Client: My target is a PilT-like protein from an unclassified Candidatus Nitrotoga, possibly just one domain of it.

Target sequence: MIYLDTSFLTPLFREEATSAKVAEFLSQQAADTLAVSKWASIEFASLTSRDVRVNALTASQGHRLIAEFDLMVAISLVVLNPDANDFDLAQKYVTNFATQLRGPDALHLAVAHNNGMEFIATLDNRMLSAAKKLKVSARRVIS

Starting minibinder, 89 residues: MPRRPLEDLTPEEQVEDAGRNLFRTLFRSGNFMRLIRKAFDQAEEDGEPVDEEYDFAVAFEGEPDAPIPDAVEELRRAFARRRRARRRR

Computed backbone of the complex, before any changes:
Amino acid sequence: MIYLDTSFLTPLFREEATSAKVAEFLSQQAADTLAVSKWASIEFASLTSRDVRVNALTASQGHRLIAEFDLMVAISLVVLNPDANDFDLAQKYVTNFATQLRGPDALHLAVAHNNGMEFIATLDNRMLSAAKKLKVSARRVIS
Amino acid sequence: MPRRPLEDLTPEEQVEDAGRNLFRTLFRSGNFMRLIRKAFDQAEEDGEPVDEEYDFAVAFEGEPDAPIPDAVEELRRAFARRRRARRRR
């Protein structure tokens, strides 16, 4: 099972250079092999809220994007809910200061590790670098 | 890897499986974002929320990619089976 972080999912909803490649990668996977954390829903909402605050989106456009993201999470992905063990491990990851992780990224790594994910699919170079240092499997999966 | 047979799935798992198959079908069509936005446009016009039990058949009417209507119908059937199972309990 492959864990998808927020950076990998965002191009589906915000047109970017990577959008077609992300969609193509996901189309190649079996229906029950993709996982996400509910934490990603908070992160996507936060990114969208910032875009509304800076007038990159209207409030209506922002609410619409969040609803689209939440629908995909609710019906198309295996949803992993973080628990106390995930938060404890994320804290350990953040306290490895060489990783330069922030709390949100460390939680993705912890959830993926504790649930035995094959790897994390991410477009975040900081996530890729930290995962390598922690010996947690992470891959960009697209060029 | 092929999808698990329906007889191996609980009614709840059948809904999850059918929903994932619909969204995978949308990805394979190359039209994922257009079709998701079309569903939300249609639901807004109809005064309905787009939730997990949303009837995508209305929004995806006339789509030329044949797998899309089949995936929608499969999901409708899975919801009907789940509702029946929940009423028995």
């Amino acid at each position: 099972m492959i864990y998808l972080d927020t950076s990998f999912l965002t191009p589906l909803f915000r047109e970017e250079a990577t959008s077609a490649k992300v969609a193509e990668f996901l189309s190649q996977q079996a229906a029950d092999t993709l996982a996400v954390s509910k934490w990603a829903s908070i992160e996507f909402a936060s990114l969208t809220s910032r875009d509304v605050r800076v007038n990159a989106l209207t409030a209506s456009q922002g609410h619409r994007l969040i609803a689209e993201f939440d629908l995909m999470v609710a019906i198309s992905l295996v949803v992993l809910n973080p628990d106390a063990n995930d938060f404890d491990l994320a804290q350990k990851y953040v306290t490895n200061f060489a990783t330069q992780l922030r709390g949100p990224d460390a939680l993705h790594l912890a959830v993926a590790h504790n649930n035995g994910m094959e790897f994390i699919a991410t477009l975040d170079n900081r996530m890729l670098s930290a995962a390598k240092k922690l010996k947690v499997s992470a891959r960009r999966v697209i060029s | 890897m092929p999808r698990r047979p329906l007889e191996d799935l609980t009614p709840e798992e059948q809904v999850e499986d059918a929903g994932r198959n619909l969204f995978r079908t949308l990805f394979r069509s190359g039209n994922f974002m257009r079709l998701i936005r079309k569903a939300f446009d249609q639901a807004e016009e109809d005064g309905e929320p787009v939730d997990e039990e949303y009837d995508f058949a209305v929004a995806f009417e006339g789509e030329p990619d044949a797998p899309i209507p089949d995936a929608v119908e499969e999901l409708r059937r899975a919801f009907a089976r789940r509702r029946r199972a929940r009423r028995r309990r």

Where is the site?

Consultant: It is a mostly helical surface, with the target's nonpolar L12, F13, L71, M72 and I75 alongside its charged R64 and E68. The binder meets it mainly through helices 1 and 2. All structures and binding effects here are computed, and only experiments could confirm them.

Client: Is binding diminished in the E52L mutant?

Consultant: Yes, it is predicted to fall. The binder's loop residue E52 only grazes target L71 and I75. Leucine might seem to suit those nonpolar neighbours, but the mutant has no reliable pose to explain the loss.

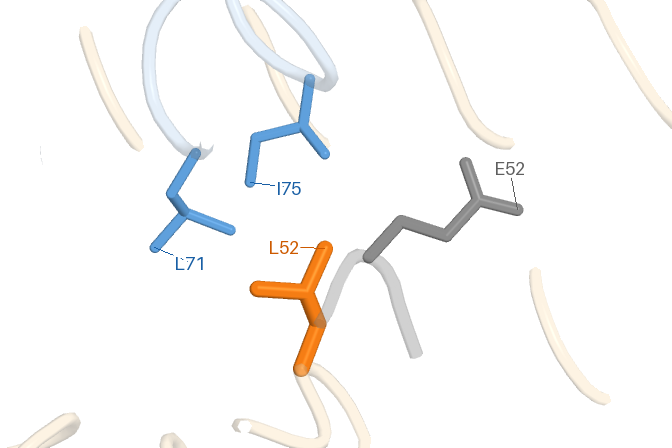
E52L overlaid on the earlier pose, with the old side chain gray, the new one orange and target L71 and I75 blue. In every panel, a dashed line is a polar contact in that particular model; the text goes by what most predictions agree on, which may be fewer bonds.

Client: Is binding enhanced by F40R with A66G?

Consultant: No, predicted binding drops sharply. F40, on binder helix 2, lies against target R64, A67, E68 and L71, while A66 on helix 4 makes no steady contact. The mutant's placement is uncertain. Arginine may repel target R64, and glycine may loosen its helix.

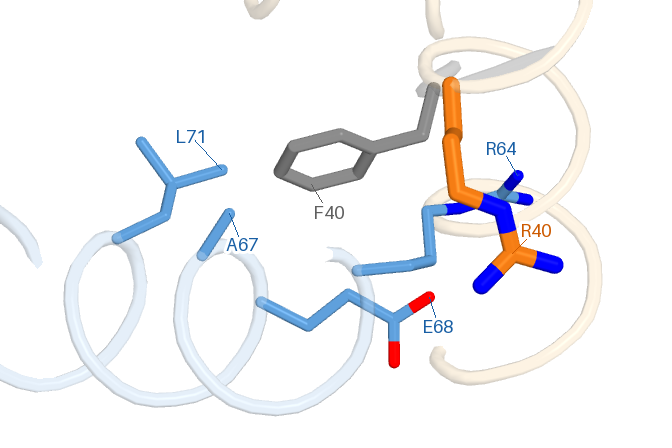
F40R overlaid on the earlier pose, with target R64, A67, E68 and L71.

Client: Briefly, what is the expected effect of E16T with F40Y?

Consultant: Much weaker binding is expected. E16, on binder helix 1, just brushes target I75, and no dependable pose emerges after the change. Tyrosine's hydroxyl may fit poorly where F40 sits, or threonine may weaken helix 1.

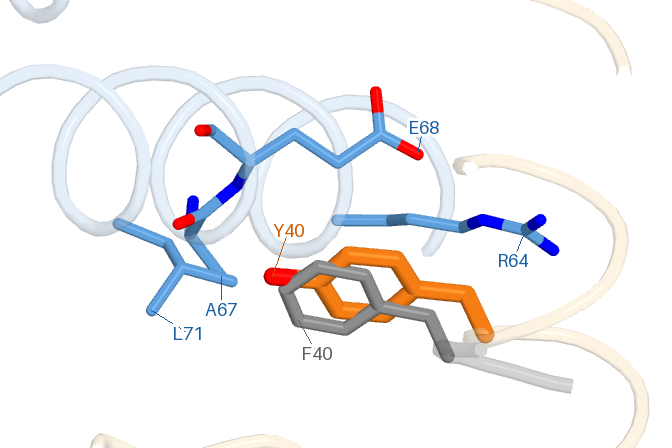
F40Y with target R64, A67, E68 and L71.

Client: Might N21D with E52I bind more poorly?

Consultant: Yes, far poorer binding is expected. N21 on binder helix 1 has no steady target contact, and E52 only marginal ones. The mutant cannot be placed confidently, and the contacts leave the loss unexplained.

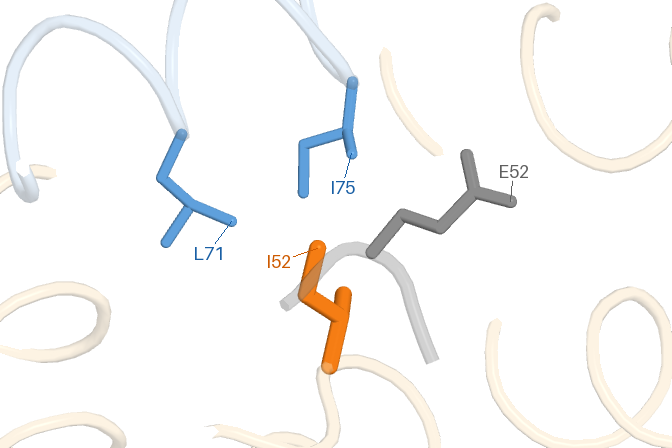
E52I overlaid on the earlier pose, with target L71 and I75.

Client: What is the net effect of adding F27M and D41V to the running best?

Consultant: A predicted loss in binding. On binder helix 1, methionine keeps F27's contacts with target L12, L26 and S27 and adds A23. On helix 2, valine gives up D41's salt bridge to target R64, and binder F56 also leaves target I75. The missing charge pair is a plausible cause, though this mutant doesn't isolate it.

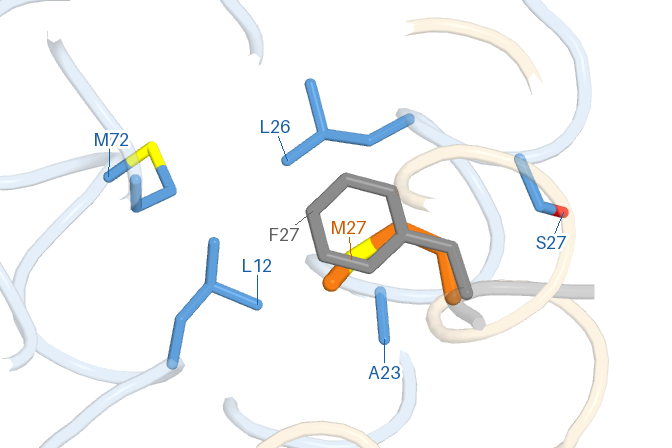
F27M with target L12, A23, L26, S27 and M72.

Client: Is binding diminished by F23L with F27N?

Consultant: Yes, greatly, in the prediction. On binder helix 1, F23 rests on target L71, M72, I75 and S76, while F27 covers the patch around target L26. The mutant has no trustworthy pose. Shrinking one aromatic side chain and making the other polar probably removes much of the nonpolar packing.

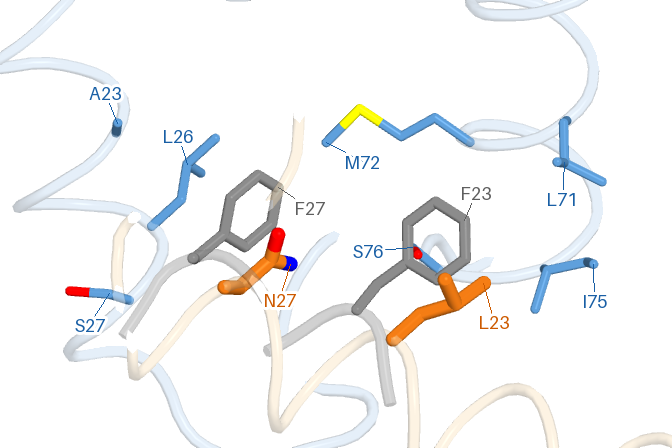
F23L and F27N with target A23, L26, S27, L71, M72, I75 and S76.

Client: Does R20L enhance binding?

Consultant: No, modelled binding is much weaker. R20, on binder helix 1, lies against target A31, S76 and V78, and its backbone hydrogen-bonds to that of target I75. With leucine, placement becomes uncertain. Leucine could still make a backbone bond, so arginine's reach or polar tip probably matters.

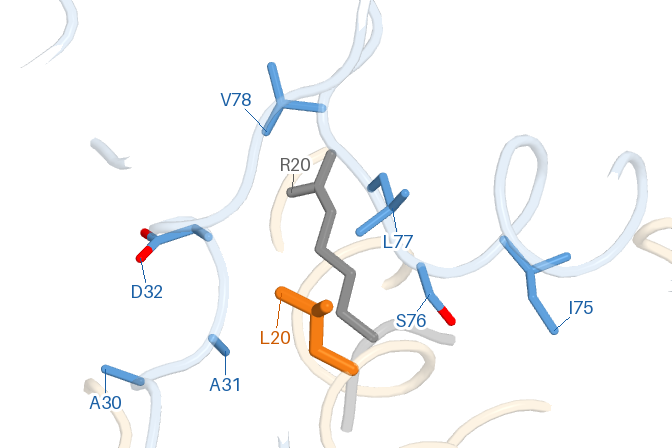
R20L with target A31, D32, I75, S76 and V78.

Client: In short, what should M33R with R77E do?

Consultant: They are expected to enhance binding greatly, making this mutant the running best. On binder helix 2, R33 keeps methionine's packing against target L12 and F13 and adds a salt bridge to target E15. Binder R24 also gains contact with target A31. Position 77, on helix 4, has no steady contact before or after. The bridge is a tempting explanation, but either mutation could be responsible.

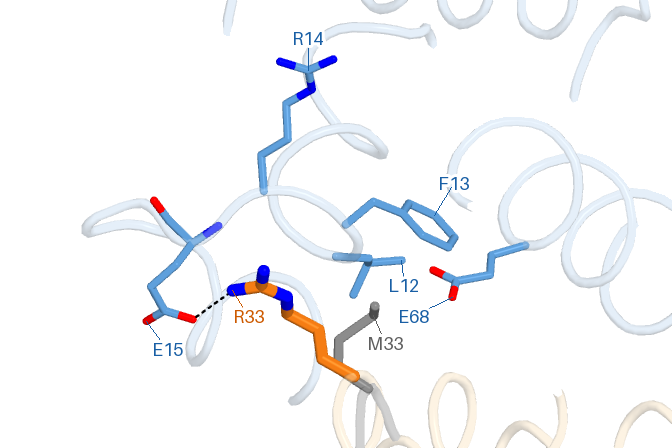
M33R with target L12, F13, R14, E15 and E68.

Client: Might G19E with F32Y bind more poorly?

Consultant: Yes, much poorer binding is predicted. F32, on binder helix 2, nestles against target L12, F13 and M72. Tyrosine keeps only M72 and hydrogen-bonds to target S76, while binder F23 and F56 lose contacts. Position 19, on helix 1, skims target I75 either way. The hydroxyl may pull the ring from its nonpolar seat, though G19E could contribute.

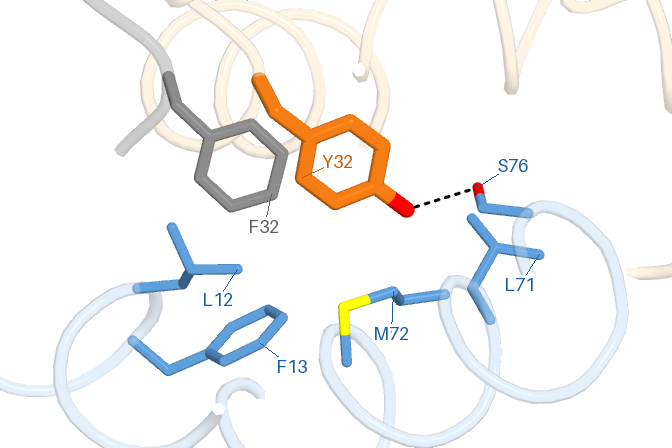
F32Y with target L12, F13, L71, M72 and S76.

Client: What is the net effect of E16A with G62A?

Consultant: A large computed loss in binding. Binder position 16 grazes target I75 before and after, and loop position 62 has no steady contact in either form, so the contacts don't explain it. Perhaps that loop needs glycine's flexibility.

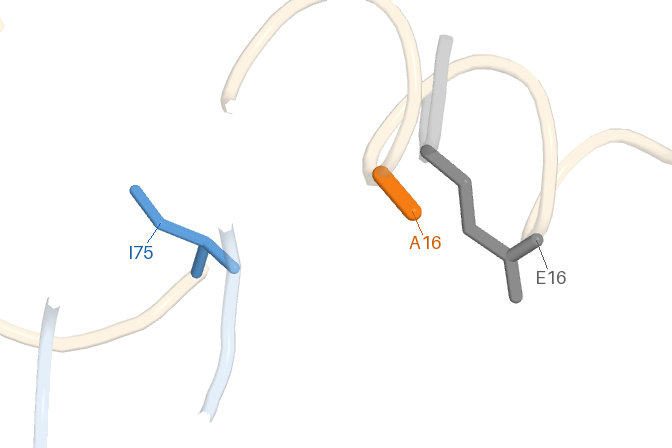
E16A with target I75.

Client: Is binding diminished by F32L with E52D?

Consultant: Yes, a steep decline is predicted. Leucine at binder position 32 keeps target L12 but loses F13 and M72, and the shorter D52 has no steady contact. Binder R24 and F56 also lose target A31 and I75, respectively. Together with F32Y, this suggests phenylalanine fits best, although neither mutation appears alone.

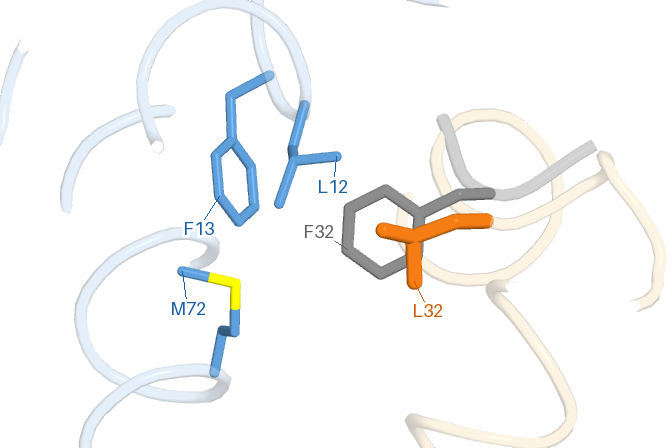
F32L with target L12, F13 and M72.

Client: Is binding enhanced by R33G?

Consultant: No, predicted binding is essentially unaltered, and the running best keeps R33. Glycine gives up the packing against target L12 and F13 and the bridge to target E15, so these appear dispensable. The earlier gain may instead come from R77E or from removing methionine.

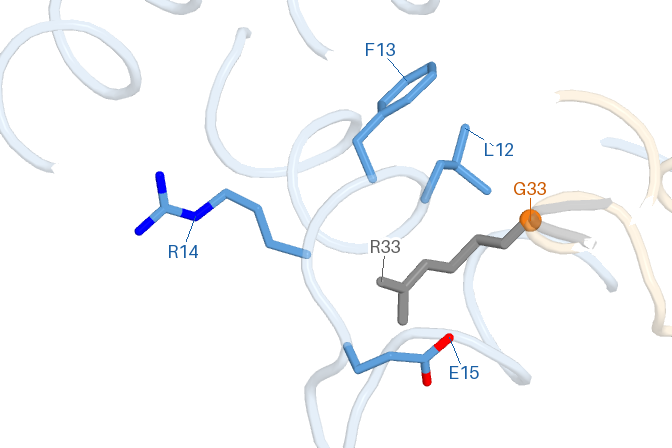
R33G with target L12, F13, R14 and E15.

Client: For my report, what is the expected effect of F40L with E52Q?

Consultant: Binding is expected to diminish greatly. Binder position 40 trades target R64, A67, E68 and L71 for Q61 and L65. Binder Q52 now meets target L71 and hydrogen-bonds to the backbone of target A67. This suggests the binder shifts, perhaps because the aromatic ring no longer anchors it.

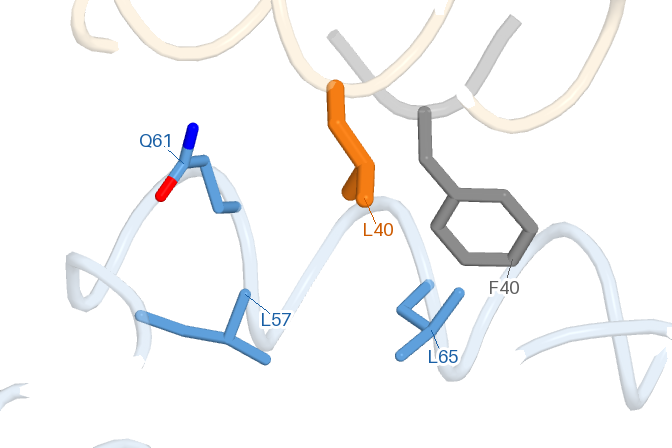
F40L with target L57, Q61 and L65, the old binder overlaid on the new pose.

Client: Might D41S bind more poorly?

Consultant: Yes, poorer binding is expected. Serine hardly reaches target R64, so the salt bridge goes, and a new hydrogen bond from binder R33 to the backbone of target F13 doesn't compensate. This single mutation supports a role for negative charge at position 41, consistent with the mutant carrying D41V.

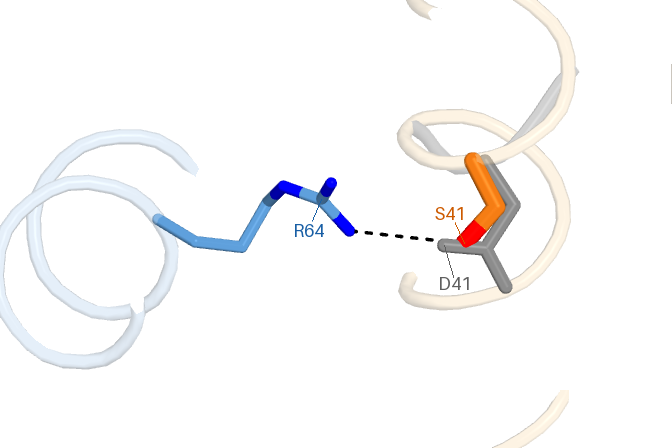
D41S with target R64.

Client: What is the net effect of R37L with E52L?

Consultant: A heavy loss in predicted binding. In the running best, R37 on helix 2 lightly touches target F13, R64 and E68, and binder E52 is similarly peripheral. No reliable pose emerges. E52L is unfavorable alone in the starting design, so R37L's share is unclear.

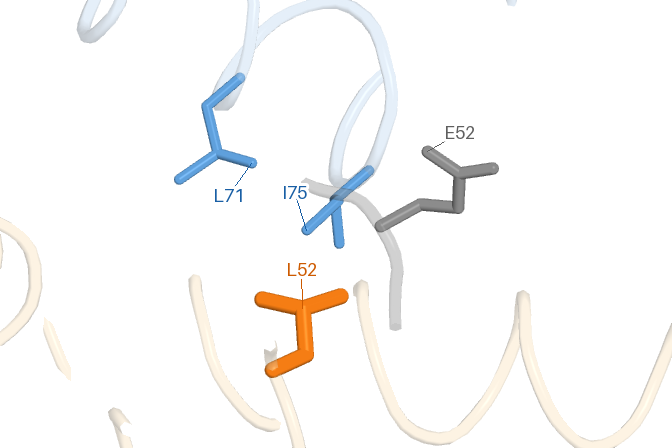
E52L overlaid on the earlier pose, with target L71 and I75.

Client: Is binding diminished in the V58A mutant?

Consultant: No, it is predicted to improve, and this becomes the running best. Neither valine nor alanine at this position on binder helix 3 steadily contacts the target, and binder R24 loses target A31, so the contacts don't explain the gain. Alanine's greater preference for helices may help the binder's fold.

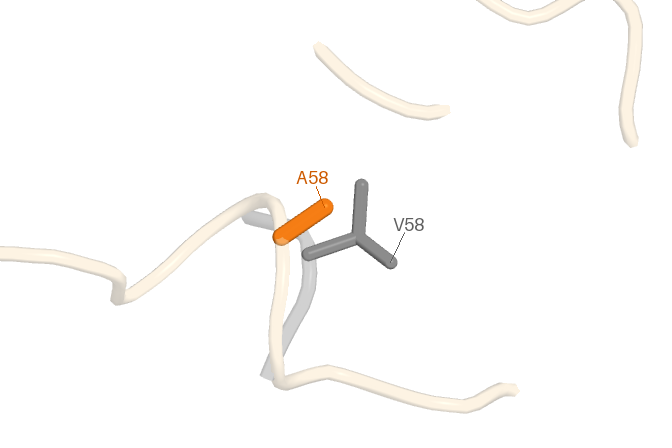
V58A, with no target residue near enough to be drawn.

Client: Is binding enhanced by E48K with E52L?

Consultant: No, it is computed to weaken. Binder loop position 48 makes no steady contact either way. Binder E52 now rests on target A74, whereas leucine meets target I75. Binder F56 loses that same I75, and binder R24 loses target S27, so the new contact may cost more than it adds.

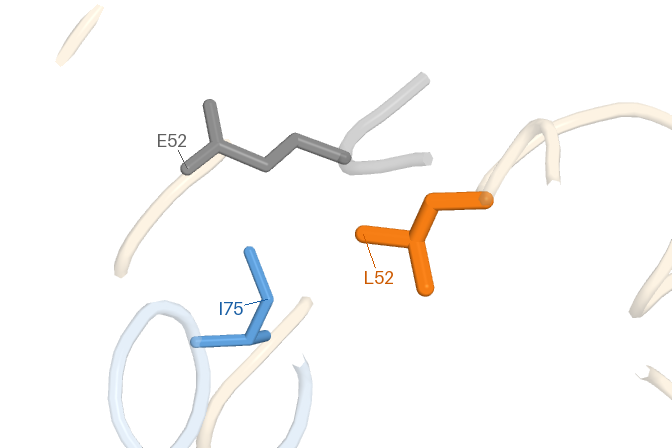
E52L with target I75, the old binder overlaid on the new pose.

Client: Briefly, what should E52L alone do to this running best?

Consultant: It is expected to diminish binding. Leucine exchanges target A74 for L71 and I75, and binder R24 regains target A31, but binder F56 again loses target I75. Leucine may compete with F56 for that surface, and the loss evidently doesn't require E48K.

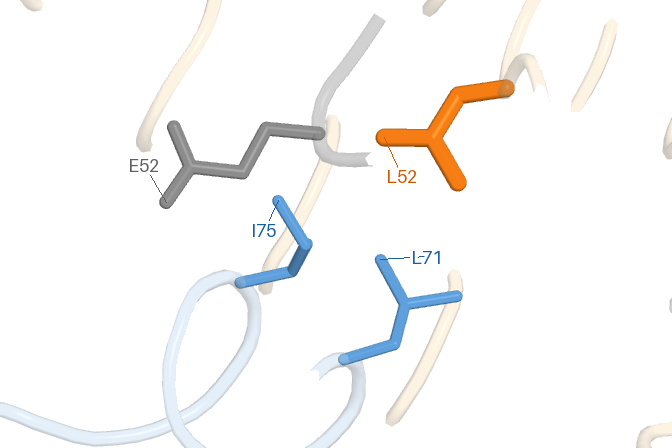
E52L with target L71 and I75, the old binder overlaid on the new pose.

Client: Might R33G with K38L bind more poorly?

Consultant: Yes, far poorer binding is expected. Binder R33 lies against target L12 and F13, while K38, also on helix 2, has no steady contact. The mutant's pose is uncertain. Since R33G alone is tolerated in the previous running best, K38L or the combination may disturb the helix.

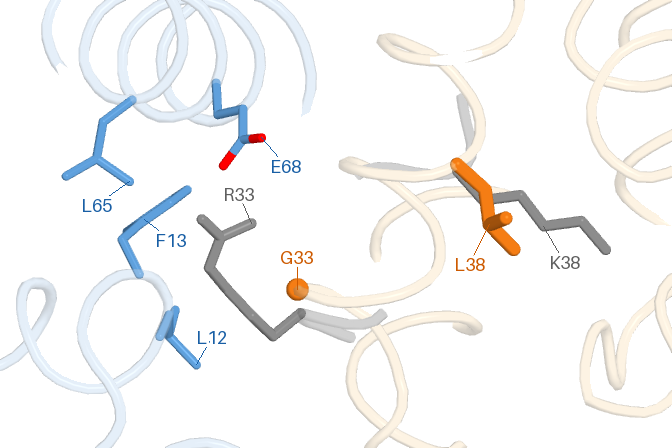
R33G and K38L with target L12, F13, L65 and E68.

Client: Which design is best overall?

Consultant: The one carrying M33R, V58A and R77E. It is predicted to bind far better than the start, with a confidently modelled interface.

Its sequence: MPRRPLEDLTPEEQVEDAGRNLFRTLFRSGNFRRLIRKAFDQAEEDGEPVDEEYDFAAAFEGEPDAPIPDAVEELREAFARRRRARRRR

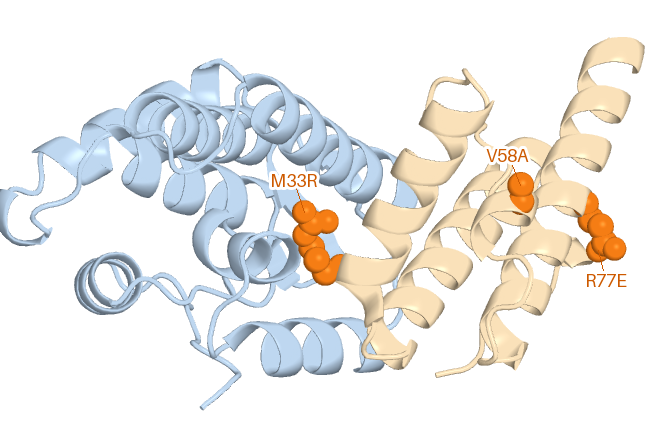
The whole final complex, with the target pale blue, the binder pale orange and side chains that differ from the start as orange spheres.

Client: What does this target want from a binder?

Consultant: The predictions favor phenylalanines at binder positions 23, 27, 32 and 40, covering the surface around target L12, F13, L71, M72 and I75, though that evidence comes from paired mutations. Around this core, they favor arginine at binder position 20, near target A31 and S76, and aspartate at 41, paired with target R64. Binder E44 also bridges to R64 in the final model.

They also favor keeping binder E52 and placing alanine at 58, while position 33 can be tolerant. They discourage shrinking the core phenylalanines or making them polar, removing the charge at 41, and putting leucine at 20 or 52, even where it adds a nonpolar contact.